Student: The target is an MJ0042 family finger-like domain-containing protein from Alphaproteobacteria, with this sequence: MIDEKVKIKCTKCSQVFRERAQRIRNGFQTNCQHCNRLITFDVSSEDRNIRRALMSAKEIRATLEARPKAESVPQASAGDRSQF

The starting design is a 93-residue helical minibinder: SSPREEVREAFREQFREQEADARIFRRNLAYYFRVIGDPNASPEAREEARELAENRYDMARSMAAAAGLEEVLKGLSKRELLEILLEVARELS

Folding the sequences together gives this model.
């Protein structure tokens, strides 16, 4: 079964951990499991890995929304795309 | 020093180099608590806010554990720990 997770490369220790795409939105914060550094997901981040993770999570969420299109074309809801 | 003060000091150390992150953390956590308590929010919105607050609790536990405070964590509820973290983030923002 494919998990809806995105690989995140820590900006300080370079180690990789995974987080659910549903949680990786602009303003989301989590700790690196290895160095405990606070990681903020901001669309204007200077860190390429952070911007890539946000984009990948957005693509995964859009893909999941498109899959249940058996009878109609889904429209993105405001609640589904809320940001902090 | 009290157990709560030890946790508070550990959070200050964690945020010392990350004041912008602390400001965002304070704003986000306040929003999550507001949604959780909002009777006009949909059940789905409240559940999402609870998940995000749970994520903040996991973060707070990791920070305190890294400072060697696991025994102190046993005496604190999830809400208490998050409130301490919010207080520290407010001081720094």
């Amino acid at each position: 079964m494919i998990d809806e997770k995105v690989k995140i490369k820590c900006t300080k220790c370079s180690q990789v951990f995974r987080e659910r795409a549903q949680r990786i939105r602009n303003g989301f914060q989590t700790n690196c499991q290895h160095c405990n550094r606070l990681i903020t997901f901001d669309v204007s981040s200077e860190d390429r890995n952070i911007r890539r993770a946000l984009m990948s999570a957005k693509e995964i969420r859009a893909t999941l929304e498109a899959r249940p299109k058996a009878e109609s074309v889904p429209q993105a809801s405001a609640g589904d795309r809320s940001q902090f | 020093s009290s157990p709560r003060e030890e946790v508070r000091e550990a959070f200050r150390e964690q945020f010392r180099e990350q004041e912008a992150d602390a400001r965002i953390f304070r704003r986000n956590l306040a929003y999550y608590f507001r949604v959780i308590g909002d009777p006009n929010a949909s059940p789905e919105a409240r559940e999402e806010a609870r998940e995000l607050a749970e994520n903040r609790y996991d973060m707070a536990r990791s920070m305190a554990a890294a400072a060697g405070l696991e025994e102190v964590l046993k005496g604190l509820s999830k809400r208490e720990l998050l409130e301490i973290l919010l207080e520290v983030a407010r001081e720094l923002s």

Where do they meet?

Tutor: Mainly along the target's strands, at G27 to N31, N36 to L38, and T40. Binder Q14, Q18, D21, N28 and R56 form hydrogen bonds there, largely to the target's backbone, while binder F15, Q18, D21 and M59 surround target L38. All structures and outcomes here are computed, with no experiment behind them. Each step mutates the baseline, meaning the best design so far.

Student: What does D21I+L52H do to binding strength?

Tutor: Predicted strength decreases, and the binder has no reliable placement. In the baseline, binder D21 on helix 2 hydrogen-bonds to target Q29 and T40, while binder L52 grazes target F28. Isoleucine cannot form side-chain hydrogen bonds and histidine is more polar than leucine, so either could be responsible.

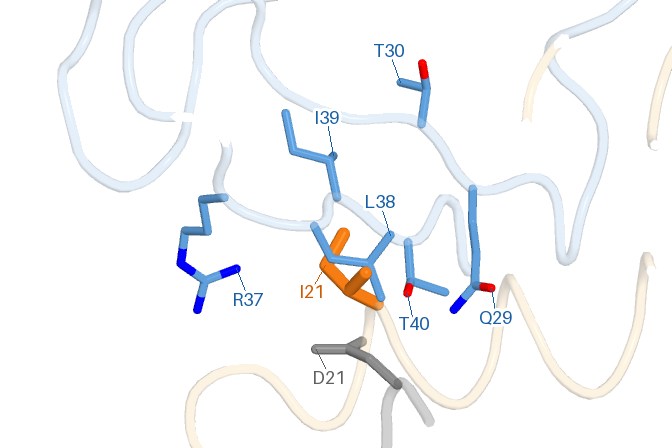
D21I overlaid on the earlier pose, with the old side chain gray, the new one orange, and target residues including Q29, L38 and T40 blue. These views use one predicted model apiece and draw its polar contacts as dashes; only those that persist from model to model count as bonds in the text.

Student: Is binding enhanced by Y32F+E51I?

Tutor: Yes, it is predicted to be enhanced, and this becomes the baseline. Neither position had a steady contact. Now F32 on helix 2 rests against target G27, and I51 on helix 3 against target R25. Binder L52 also reaches R25, and Q14 and N55 gain hydrogen bonds. Both mutations remove polar groups, plausibly suiting glycine's exposed backbone and arginine's hydrocarbon stem.

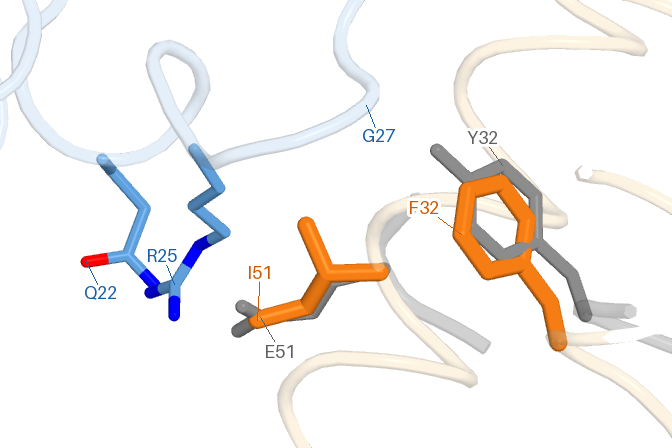
Y32F+E51I beside target Q22, R25 and G27, with the old binder overlaid on the new pose.

Student: With E17A+R46L, does the binder become less sticky?

Tutor: Yes, far less sticky in the prediction, with no dependable pose. Binder E17, in a loop, only brushed target R37, and R46 on helix 3 had no steady contact. Losing a negative charge near arginine might matter, but these contacts hardly explain so large a drop.

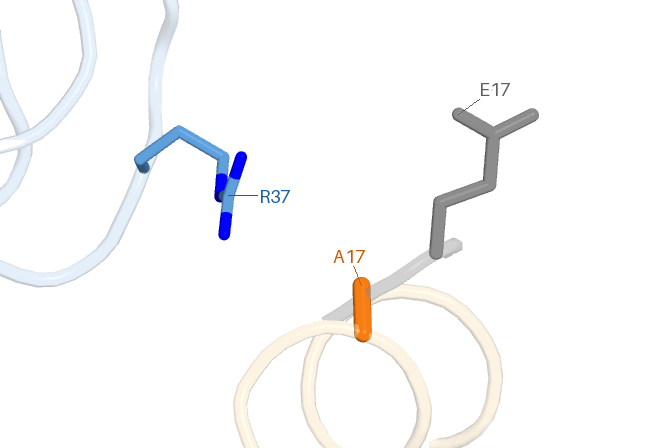
E17A next to target R37.

Student: How does F11L+A30R affect binding?

Tutor: Computed binding weakens. Neither position, on helices 1 and 2, steadily touches the target before or after, so the effect is presumably indirect. Binder N28 gains a hydrogen bond to target G27, but Q14 loses one to target N36, and both E48's salt bridge and L52's contact with target R25 disappear.

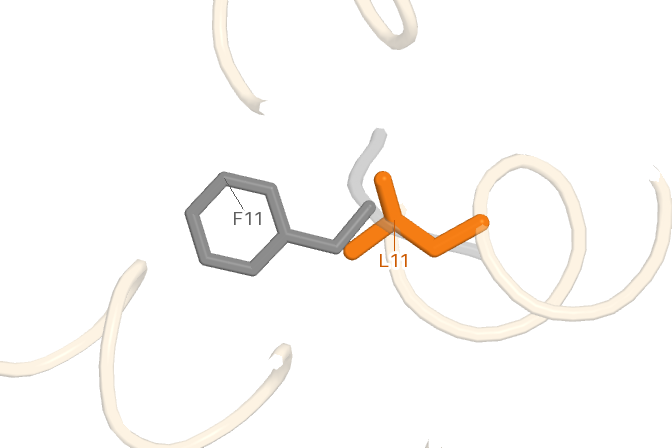
F11L, with no target residue close enough to draw.

Student: Does E17A+S62N improve binding?

Tutor: No, predicted binding is diminished. A17 gives up the light contact with target R37, and N62 on helix 3 merely skims target N31, as serine did. Binder Q14 gains contact with target L38, while L52 leaves target R25. E17A has now appeared in two losses, though never alone.

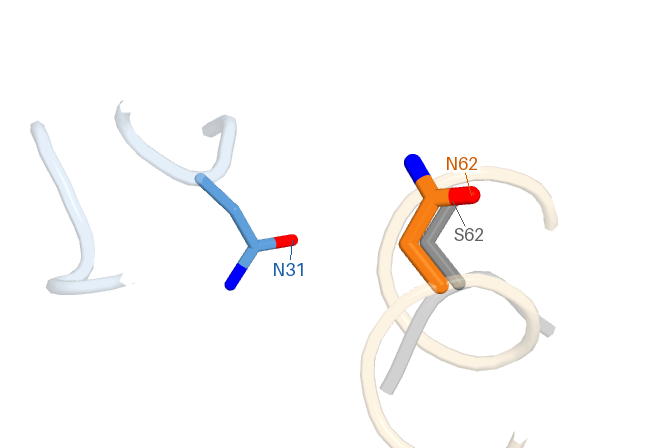
S62N next to target N31.

Student: Is the binder any less sticky with Q14E+Q18V?

Tutor: Yes, it is expected to be much less sticky, and its placement becomes uncertain. Binder Q14 on helix 1 hydrogen-bonded to target N36, and Q18 in the loop to target R37 and the L38 backbone. Glutamate lacks glutamine's hydrogen-bond donor, and valine is short and nonpolar, so both probably fit this polar strand poorly.

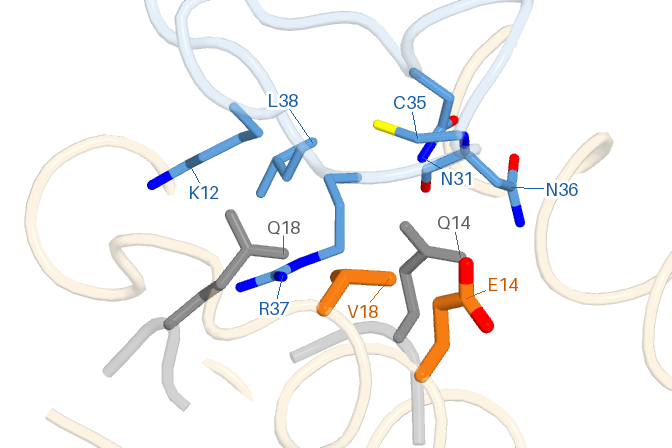
Q14E+Q18V overlaid on the earlier pose, near target N36, R37 and L38.

Student: What is the impact of N55S+S62N?

Tutor: Predicted binding strength increases, and both mutations enter the baseline. On helix 3, S55 keeps the contact with target F28 but gives up asparagine's hydrogen bond to the Q29 backbone. N62 now lies against target N31 and hydrogen-bonds to it. Binder I51 reaches target Q22 and R23, and M59 reaches T30, although L52 leaves R25. Perhaps the smaller serine lets the helix settle closer. S62N also appeared in a loss, so its effect may depend on its partner.

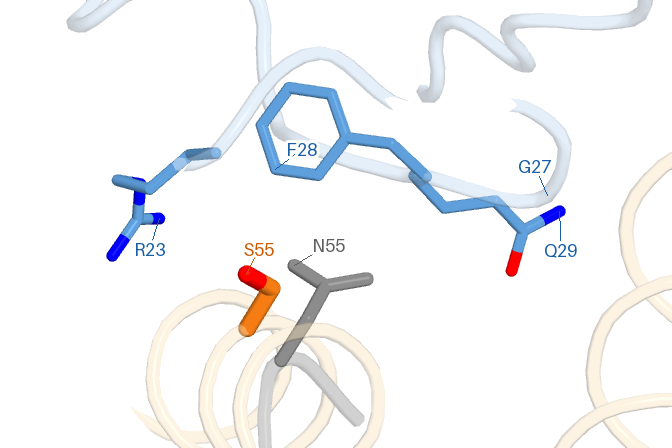
N55S near target R23, G27, F28 and Q29.

Student: Does F15M+E70G enhance binding?

Tutor: Yes, the modelled binding is enhanced, so both are carried forward. M15 on helix 1 touches target L38 more lightly than phenylalanine did, and position 70 on helix 4 has no steady contact either way. Elsewhere, binder M63 gains contact with target N31 and a backbone hydrogen bond to N36, while I51 leaves target R23 and N62 loses its hydrogen bond. A small repositioning may explain the gain, but neither mutation can be credited alone.

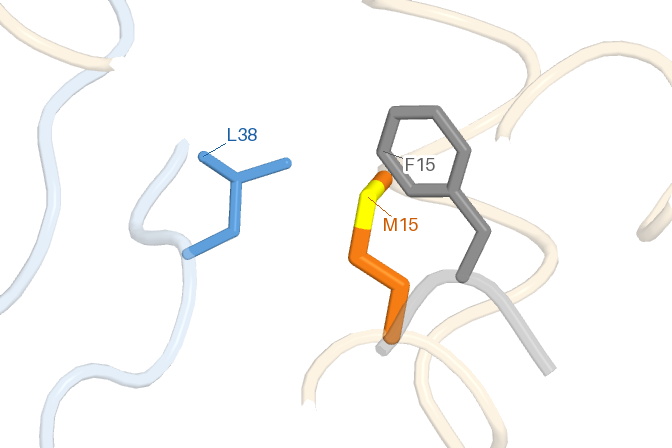
F15M next to target L38.

Student: Does I36L+R46L make the binder less sticky?

Tutor: Yes, far less by prediction, and no convincing pose remains. Neither binder I36 on helix 2 nor R46 steadily touched the target, so contacts offer no explanation. Both variants containing R46L lose their pose, which casts suspicion on it without isolating it.

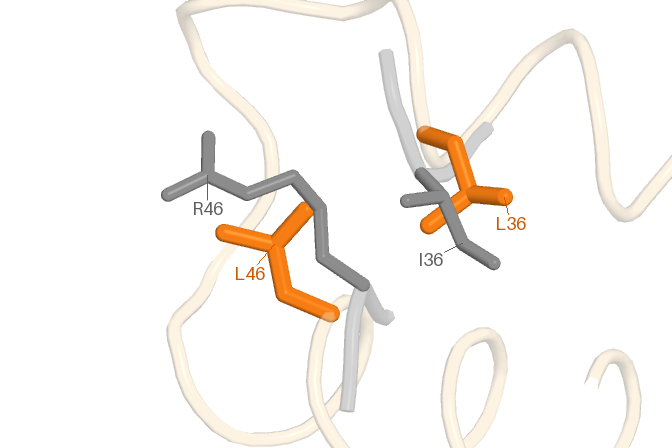
I36L+R46L, with no target residue within drawing range.

Student: What happens to binding strength with F32L+L52R?

Tutor: It falls sharply in the prediction, leaving the pose undetermined. Binder F32 lightly touched target G27, and L52 lay against target F28. Arginine would bring positive charge near target R23 and R25. Histidine at 52 also accompanied a loss, so a nonpolar side chain may suit it, though F32L could contribute here.

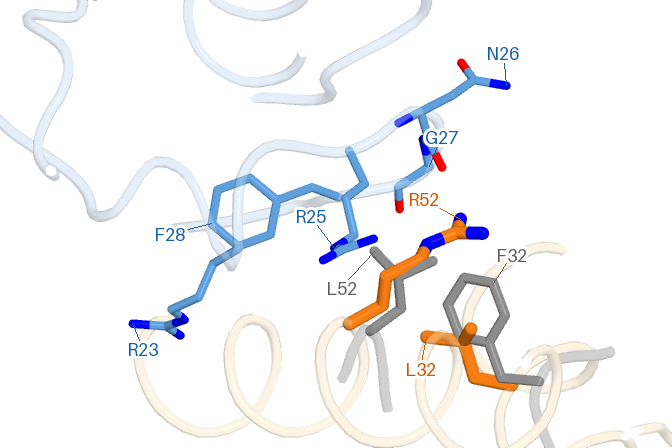
F32L+L52R overlaid on the earlier pose, near target R23, R25, G27 and F28.

Student: Is binding stronger with V7A+E17A?

Tutor: No, it is predicted to be greatly diminished. Position 7 on helix 1 has no steady contact before or after. In this baseline, however, binder E17 forms a salt bridge with target R37, which alanine cannot make. Binder M63 also loses its hydrogen bond to target N36. Every E17A variant so far does worse, suggesting that the acid is useful.

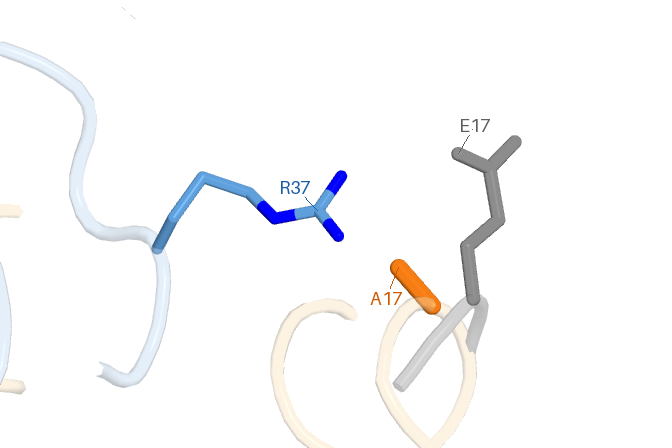
E17A beside target R37.

Student: Would R56K+N62W leave the binder less sticky?

Tutor: Yes, computed stickiness drops steeply, with no trustworthy pose. Binder R56 on helix 3 hydrogen-bonded to both the target's G27 backbone and Q29. Lysine keeps the charge but lacks arginine's broad, branched set of donors. Tryptophan may also be too bulky where N62 only grazed target N31 and N36.

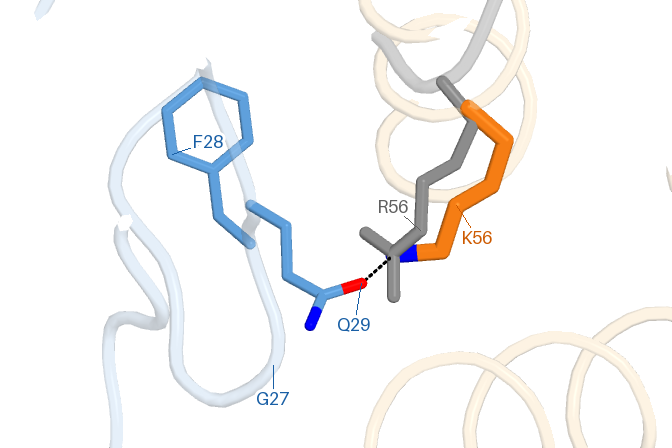
R56K near target G27, F28 and Q29.

Student: How does binding respond to A30R+L81I?

Tutor: Predicted strength decreases greatly, and the binder cannot be placed with confidence. Neither A30 nor L81, on helix 5, had a steady target contact. The mutations might disturb the binder's own fold, but the interface does not reveal a cause.

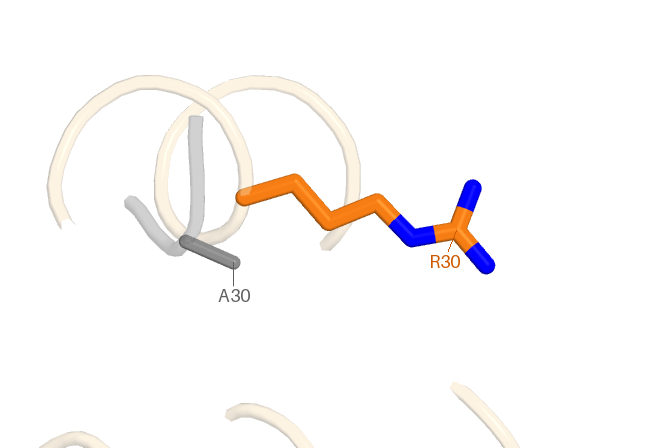
A30R, with no target residue near enough to show.

Student: Is binding enhanced by E6Q+L81I?

Tutor: No, it is expected to be much diminished, again without a reliable pose. Binder E6 on helix 1 also had no steady contact. L81I is common to this step and the previous one, and isoleucine's branching near the backbone can suit helices less well than leucine, but that explanation is a guess.

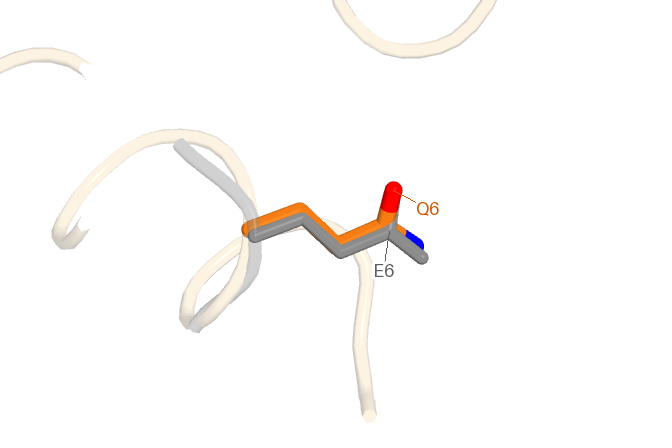
E6Q overlaid on the earlier pose, with no target residue close enough to draw.

Student: With F25L+S55W, does the binder lose stickiness?

Tutor: Yes, a great deal in the prediction. L25 on helix 2 meets target Q29 more fully than phenylalanine did, and W55 still touches target F28, but the pose shifts. Binder M15, R16 and Q18 gain contacts around target R37 and L38, while E48 and I51 lose target R25. Tryptophan may be wedging helix 3 away, consistent with the earlier gain when 55 became smaller.

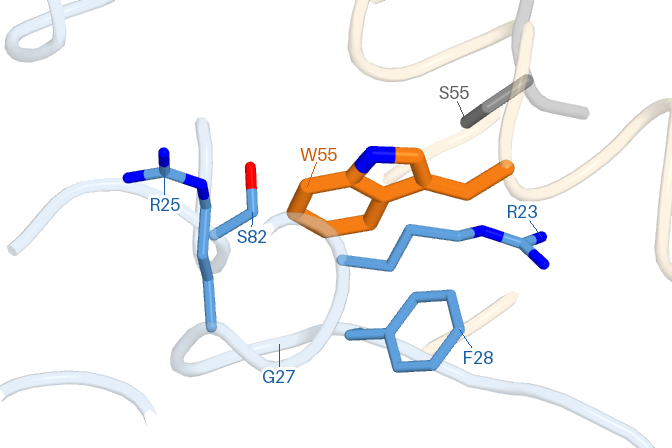
S55W near target R23, R25, G27 and F28, with the old binder overlaid on the new pose.

Student: What effect does A22I+N28T have?

Tutor: Modelled binding weakens greatly, and no clear pose emerges. Binder A22 had no steady contact, and N28 only brushed target G27. Both replacements branch near the backbone and could strain helix 2, but the contacts alone do not account for the loss.

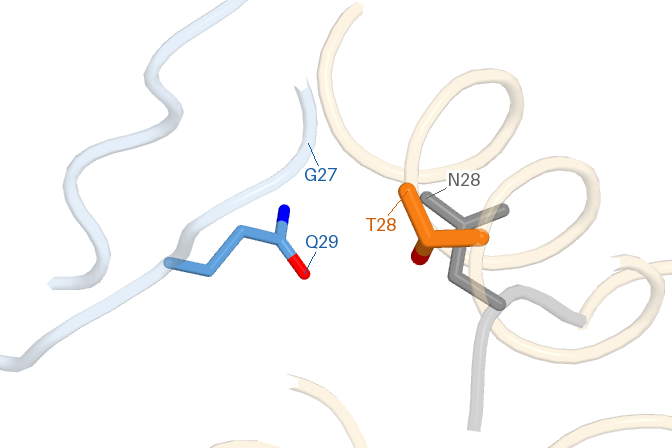
N28T near target G27 and Q29.

Student: Does R56Q+M63Y strengthen binding?

Tutor: No, predicted binding is much diminished. Q56 keeps a hydrogen bond to target Q29 but loses arginine's close packing there and its bond to G27. On helix 3, Y63 still touches target N31 and trades the N36 hydrogen bond for contact and a hydrogen bond with L38. Binder N28 and N62 gain hydrogen bonds too, yet E48 loses target R25 and M59 loses T30. New contacts apparently do not make up for those lost.

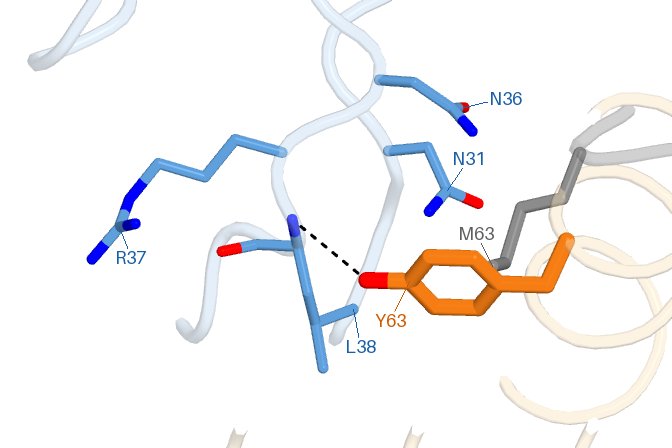
M63Y near target N31, N36, R37 and L38.

Student: Does the binder become less sticky with F25H+A66L?

Tutor: Yes, it is computed to be far less sticky. H25 skims target Q29 as phenylalanine did, but L66 on helix 3 loses alanine's contact with target N36. The pose shifts, breaking binder D21's hydrogen bond to Q29 and M63's hold on N31 and N36. Leucine may be too large here, although both replacements of F25 coincide with a shifted pose.

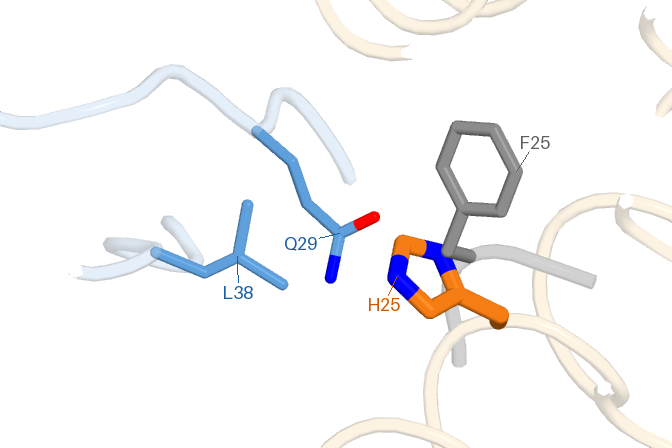
F25H near target Q29 and L38.

Student: What does D58Y+M59R do to binding strength?

Tutor: Predicted strength decreases greatly, with no dependable placement. On helix 3, binder D58 formed a salt bridge with target R23, and M59 nestled against target Q29, T30, N31 and L38. Tyrosine removes the acid, and arginine puts a charge into a snug spot, so either could plausibly do the damage.

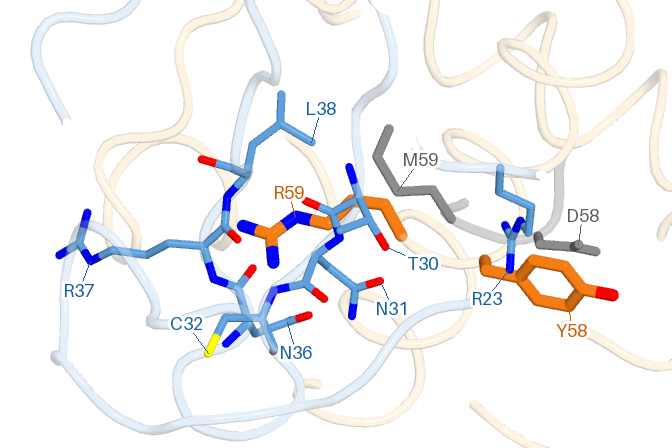
D58Y+M59R overlaid on the earlier pose, near target R23, T30, N31 and L38.

Student: Which design comes out best overall?

Tutor: The one carrying F15M+Y32F+E51I+N55S+S62N+E70G. It has a confidently modelled interface and is predicted to bind far better than the start.

Its sequence is: SSPREEVREAFREQMREQEADARIFRRNLAYFFRVIGDPNASPEAREEARILAESRYDMARNMAAAAGLGEVLKGLSKRELLEILLEVARELS

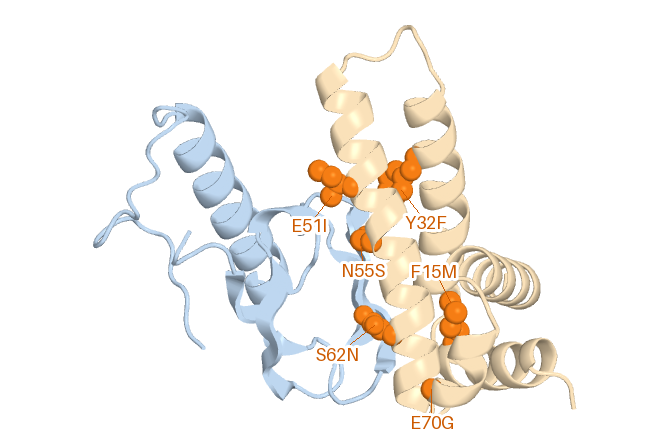
The final complex, with the target pale blue, the binder pale orange, and side chains that differ from the start as orange spheres.

Student: So what does this target want from a binder?

Tutor: Mutations came in pairs, so individual preferences are inferences. The predictions favor hydrogen-bonding side chains along the target's strands: binder Q14 at N36, Q18 at L38, D21 at T40, and R56 spanning G27 and Q29. They also favor acids facing the target's arginines, with binder E17 at R37, E48 at R25 and D58 at R23.

Nonpolar side chains fill in between: binder I24 at T40, I51 at R25, L52 at F28, M59 across Q29 to N31 and L38, and M63 at N31. Small residues appear to suit binder 55, against F28, and 66, against N36.

The predictions argue against removing those acids, replacing R56 even with lysine, adding positive charge at 52 or 59, or putting bulky side chains at 55, 62, 63 or 66. They also favor keeping binder F25, A30, R46 and L81, which make little or no target contact, yet whose replacement accompanies a loss each time.